Student: The target is the DUF2283 domain-containing protein from Synechocystis.

Target sequence: MNNIEYDPEVDSAYFRVADQPGIDSEEITDGIIVDYDQDDNVVAIELLGVQTINPNDFQKLESLIPQSALAQLQEWLPKLAIAISC

Starting minibinder: PIERIRFRDGERPIAFAAVEPDPDDPDGNYIRIYFRLLESGEIFVVRAPYSQIRKAIRLGKDEIRRRLQ

Tutor: Every structure and binding outcome here comes from computation, and none has been measured.

Student: What does R54Y do in the binder's first helix?

Tutor: The starting design has no reliable placement on the target, so Arg54 has no partners to name. The substitution is predicted to be neutral, and the starting design remains the incumbent. The placement is just as uncertain with tyrosine.

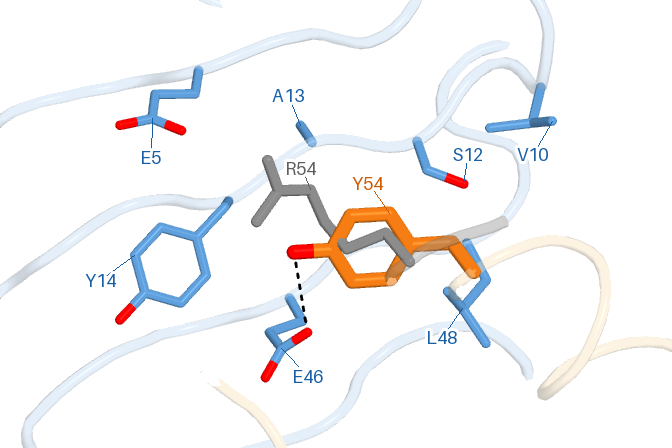
R54Y, with the old side chain gray, the new one orange and target residues, including Glu5, Ser12 and Tyr14, blue. These views use one predicted model apiece and draw its polar contacts as dashes; the text goes by what most predictions agree on, which may be fewer bonds.

Student: What about E11D/A18I?

Tutor: Binder Glu11 lies in a loop and Ala18 in the second strand, neither with assignable contacts. The pair comes out about level and is dropped. A shorter acid and a larger hydrophobic side chain still leave the docking unresolved.

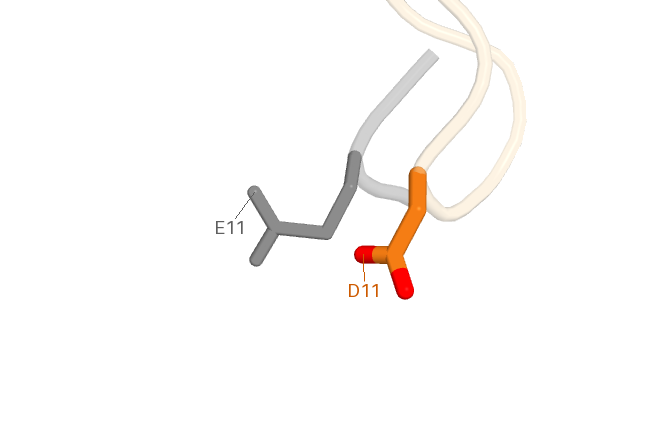
E11D, with no target residue close enough to draw.

Student: And E3R, in the first strand?

Tutor: Binder Glu3 likewise has no dependable contacts. This substitution is predicted to strengthen binding greatly, giving a new incumbent with a defined placement. Arg3 lies against target Ile23, hydrogen-bonds to Ser25 and forms salt bridges with Asp35 and Glu46. Those acids would probably repel glutamate, whereas arginine can pair with them and anchor the strand.

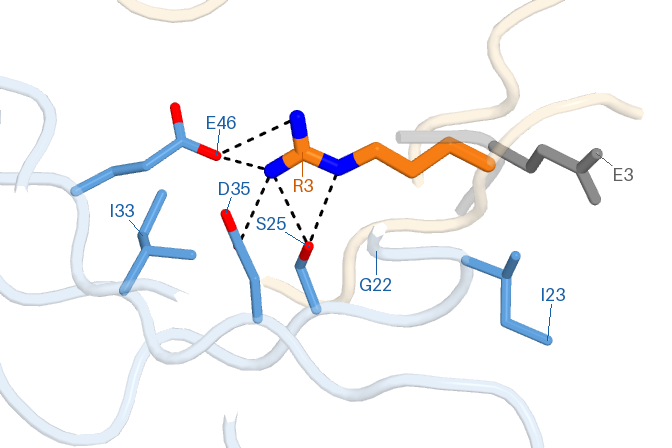
E3R beside target Ile23, Ser25, Asp35 and Glu46.

Student: How does F7N fare, further along that strand?

Tutor: Binder Phe7 rests against target Glu27. The design comes out far behind in the prediction, so phenylalanine stays. With asparagine, the binder can no longer be placed reliably. The ring may supply packing, against the target or within the binder, that a small polar group cannot.

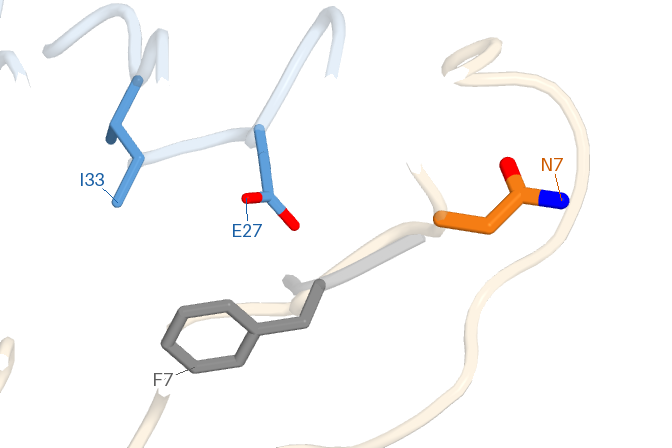
F7N laid onto the earlier design's pose, near target Glu27 and Ile33.

Student: What happens with K61N in the helix?

Tutor: Binder Lys61 touches target Glu27 and Leu48 and forms salt bridges with Glu27 and Asp30. The substitution is predicted to weaken binding and is set aside. Asn61 keeps only the Leu48 contact, probably being too short to reach the other partners. Elsewhere, binder Arg65 gains a salt bridge to target Glu27, while binder Arg4 loses its bridge to target Asp24.

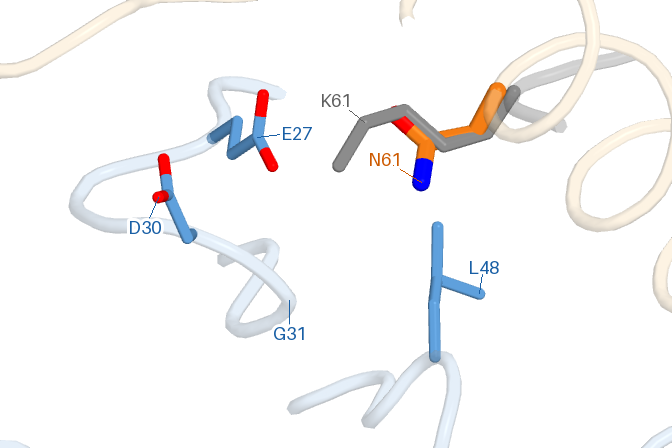
K61N with target Glu27, Asp30, Gly31 and Leu48.

Student: Suppose the helix carries R54K/R65N.

Tutor: Binder Arg54 now pairs with target Glu5 and leans on Tyr14, while binder Arg65 pairs with target Asp30. This design is inferior by the score, and both arginines remain. Lys54 preserves both contacts, but Asn65 has no lasting partner. The lost salt bridge is a plausible cause, although neither substitution is tested alone.

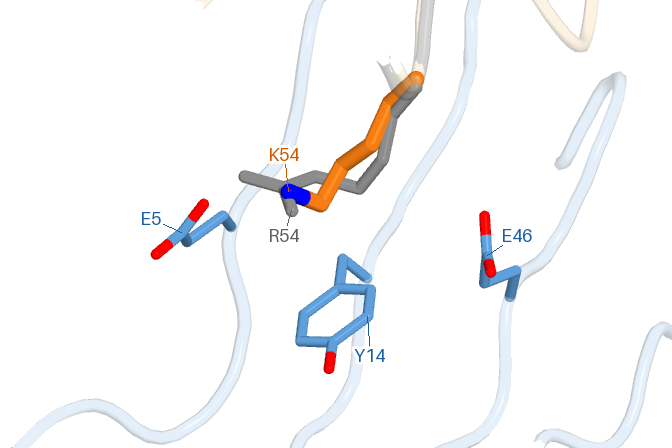
R54K near target Glu5, Tyr14 and Glu46.

Student: What about R58K, also in the helix?

Tutor: Binder Arg58 sits against target Val10 and Leu48 and hydrogen-bonds to the Val10 backbone. Lysine is predicted to be beneficial and is carried forward. It touches the same residues, without the hydrogen bond in this model. Its slimmer tip may fit these nonpolar neighbors better, but the contacts do not really explain the gain.

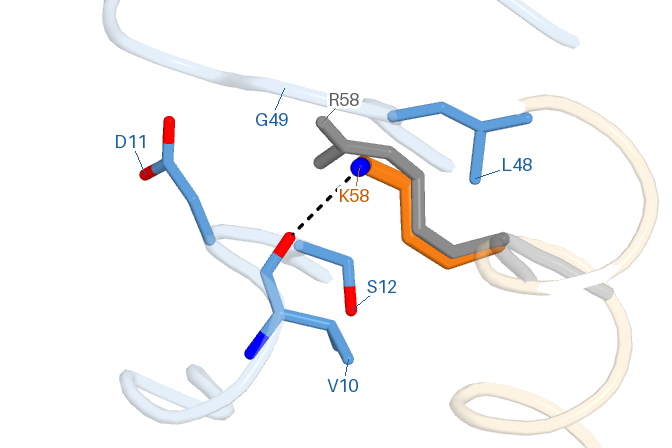
R58K among target Val10, Ser12 and Leu48.

Student: Back in the first strand, what does R4Y do?

Tutor: Binder Arg4 makes main-chain hydrogen bonds with the backbone of target Ile23 and Ser25, plus a salt bridge to Asp24. Tyrosine comes out behind in the prediction and is not kept. The backbone pairing survives, but the salt bridge goes, as does packing between binder Lys55 and target Glu9. Positive charge seems to add something beyond strand pairing here.

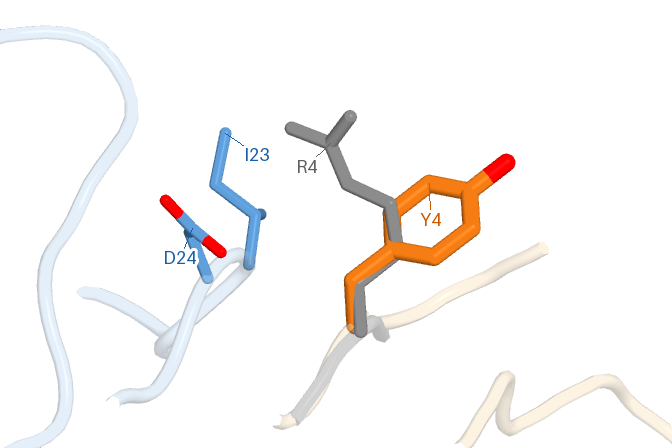
R4Y alongside target Ile23 and Asp24.

Student: And the same exchange as R8Y?

Tutor: In that strand, binder Arg8 forms a salt bridge with target Glu26, and its backbone hydrogen-bonds to Glu27. The substitution is predicted to be deleterious, so the incumbent stands. Tyr8 lies against Glu26 and hydrogen-bonds to it, but the Glu27 bond is absent. A neutral hydrogen bond apparently cannot make up for those losses.

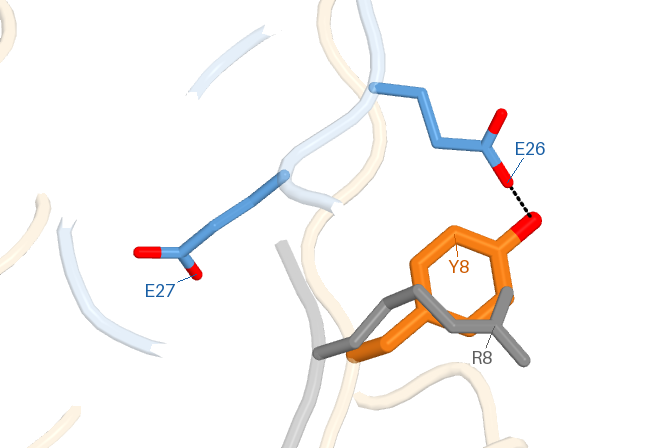
R8Y next to target Glu26 and Glu27.

Student: How does K58Y compare?

Tutor: Lys58, on the binder's helix, contacts target Val10 and Leu48. Tyrosine is inferior by the score, so lysine stays. The ring meets the same partners, leaving the cause unclear. Since lysine outranks both arginine and tyrosine, the site may prefer a narrow chain to a broad, flat end.

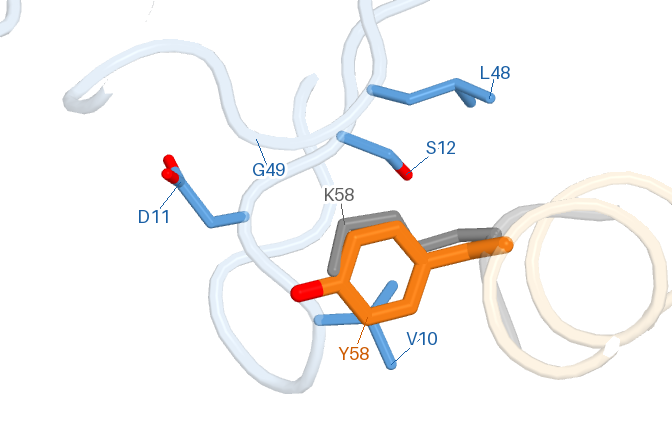
K58Y with target Val10, Leu48 and Gly49.

Student: What about its neighbor, with I57L?

Tutor: Binder Ile57 rests on target Leu48. The prediction is essentially unchanged, and isoleucine is retained. Leu57 keeps that contact, while binder Lys58 additionally touches target Gly49. Either hydrophobic isomer seems able to cover this patch.

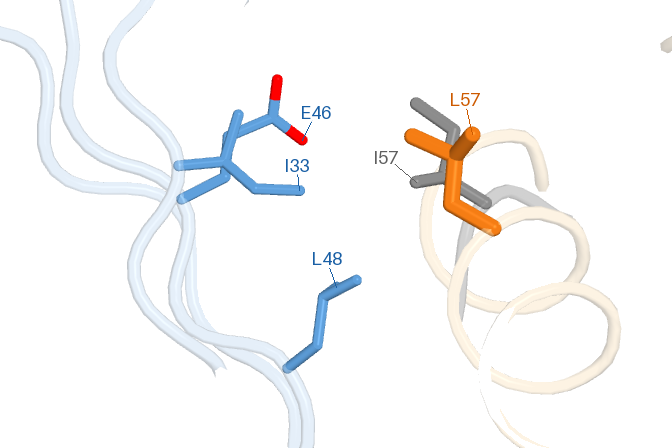
I57L near target Ile33, Glu46 and Leu48.

Student: What comes of K61Y, a helical turn away?

Tutor: Binder Lys61 bridges to target Glu27 and Asp30 and contacts Leu48. The design comes out ahead in the prediction and becomes the incumbent. Tyr61 lies against Glu27 and Leu48 and hydrogen-bonds to Glu27 and the backbone of target Gly31. Binder Arg65 gains a salt bridge to Glu27, binder Phe7 shifts from Glu27 to target Ile33, and binder Asp9 approaches the similarly charged Asp30. Asparagine also removes the charge at position 61 yet falls behind, so reach and packing probably matter more than charge.

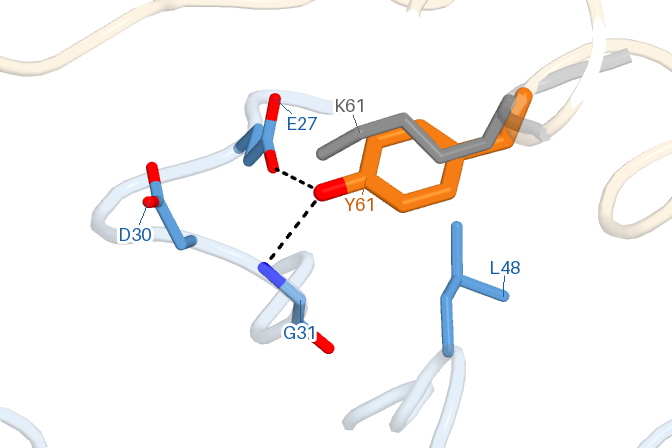
K61Y beside target Glu27, Asp30, Gly31 and Leu48.

Student: How about R6P in the first strand?

Tutor: Binder Arg6 pairs backbone to backbone with target Ser25 and Glu27 and forms a salt bridge with Glu26. Proline is predicted to weaken binding severely and is discarded. No trustworthy docking remains. Proline lacks an amide hydrogen and restricts the backbone, which likely disrupts the pairing between the strands.

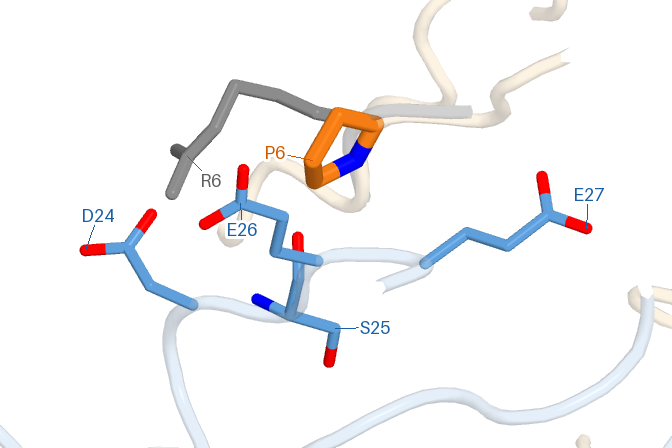
R6P laid onto the earlier design's pose, along target Asp24 through Glu27.

Student: And I5N, just before it?

Tutor: Binder Ile5 sits against target Ser25. By the score, this design is far inferior, and the incumbent holds. With Asn5, the binder's position becomes uncertain. Isoleucine favors strands and tolerates burial, so a polar replacement may cost both local structure and packing.

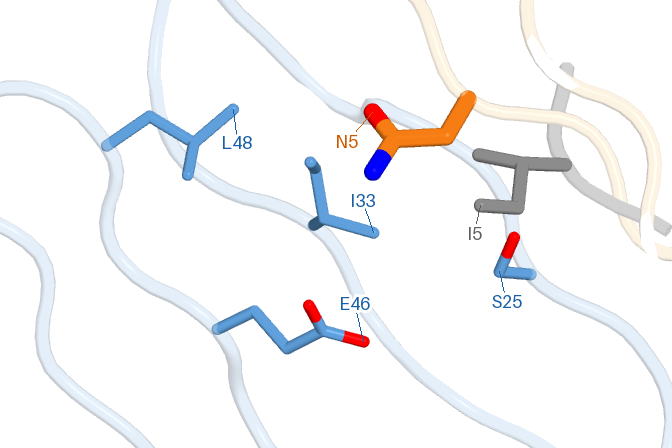
I5N among target Ser25, Ile33, Glu46 and Leu48.

Student: What does I2Y do near the start of that strand?

Tutor: Binder Ile2 only grazes target Gly22 and Ile23. The substitution is predicted to be strongly deleterious, so isoleucine stays. Tyr2 just brushes Ile23, and binder Arg6 gains packing against target Glu26. These contacts do not explain so large a loss, though an effect on the binder's own fold is possible.

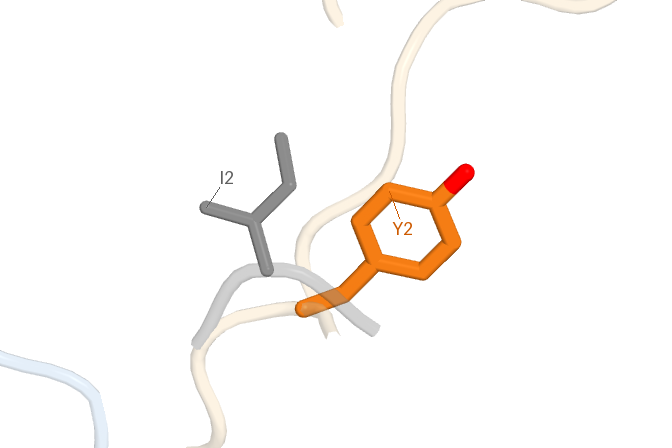
I2Y, with no target residue near enough to be shown.

Student: What happens with A18P/R54L?

Tutor: Ala18, in the binder's second strand, has no persistent target contact. Arg54, in its helix, pairs with target Glu5 and touches Tyr14, but also lies near the target's positive Arg16. Together the substitutions are predicted to strengthen binding, and both are carried forward. Pro18 still lacks a steady partner, while Leu54 settles against target Ser12 and Ala13. Binder Phe7 loses target Ile33, and binder Lys58 loses contacts it had in the preceding incumbent, namely packing with Ser12 and a hydrogen bond to the target's Val10 backbone. Leucine may help by adding packing and relieving repulsion, but its share cannot be separated from proline's.

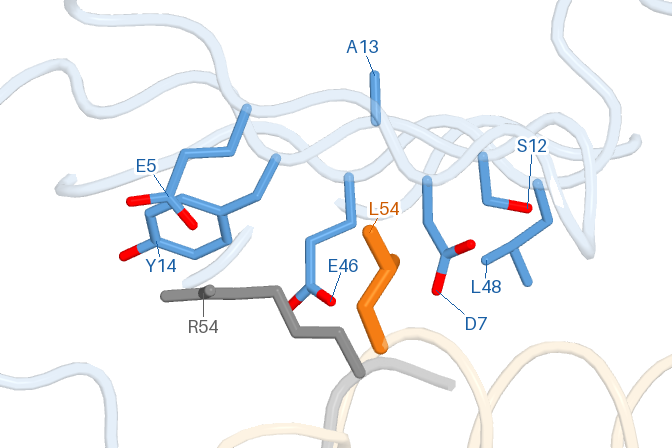
R54L with target Glu5, Ser12, Ala13 and Tyr14.

Student: How does R6Q fare?

Tutor: Binder Arg6 still pairs with the backbone of target Ser25 and Glu27, and its salt bridge now goes to Asp24. Glutamine is predicted to be neutral, leaving the incumbent in place. Gln6 gives up the salt bridge but keeps the backbone bonds, and binder Tyr61 gains packing against target Gly31. Set beside proline, this suggests that position 6 matters mainly for its backbone.

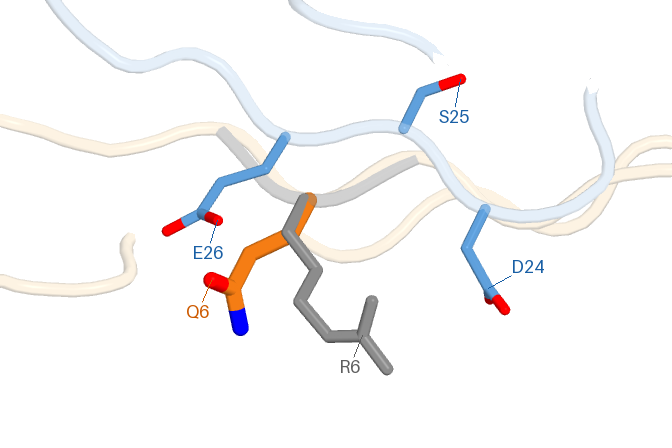
R6Q alongside target Asp24, Ser25 and Glu26.

Student: Which design is best overall?

Tutor: The one carrying E3R/A18P/R54L/R58K/K61Y, which comes out far ahead of the start in the prediction and has a confidently modelled interface.

Its sequence: PIRRIRFRDGERPIAFAPVEPDPDDPDGNYIRIYFRLLESGEIFVVRAPYSQILKAIKLGYDEIRRRLQ

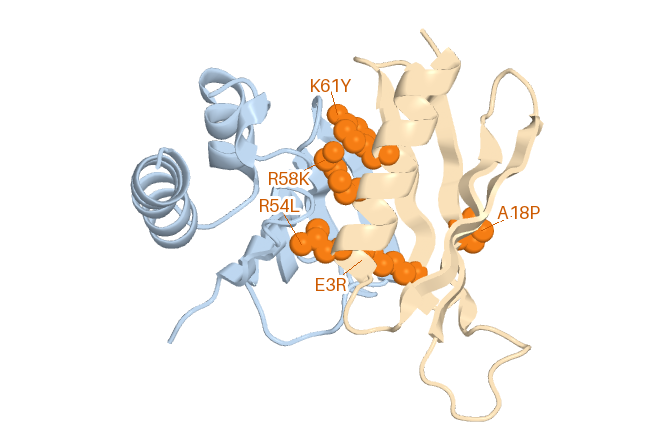
The whole final complex, with the target pale blue, the binder pale orange and side chains that differ from the start as orange spheres.

Student: What does this target want from a binder?

Tutor: The predictions favor a binder strand that pairs with the target backbone from Ile23 to Glu27 and offers positive side chains to the surrounding acids. Binder Arg3 is the clearest case, reaching target Asp35 and Glu46, supported by binder Arg4 and Arg8 facing target Asp24 and Glu26. The strand also does best with its hydrophobic Ile2, Ile5 and Phe7, while position 6 accepts arginine or glutamine.

On the binder's helix, they favor isoleucine or leucine at 57 against target Leu48, lysine at 58 against target Val10 and Leu48, and tyrosine at 61 reaching target Leu48 and the Gly31 backbone. Binder Leu54 is favored in combination with Pro18. Binder Lys55 adds a salt bridge to target Glu9, and binder Arg65 to target Glu27 and Asp30, though neither is varied alone.

The predictions argue against proline at binder position 6, asparagine in place of the packing residues at 5, 7 or 61, and tyrosine at 2, 4, 8 or 58.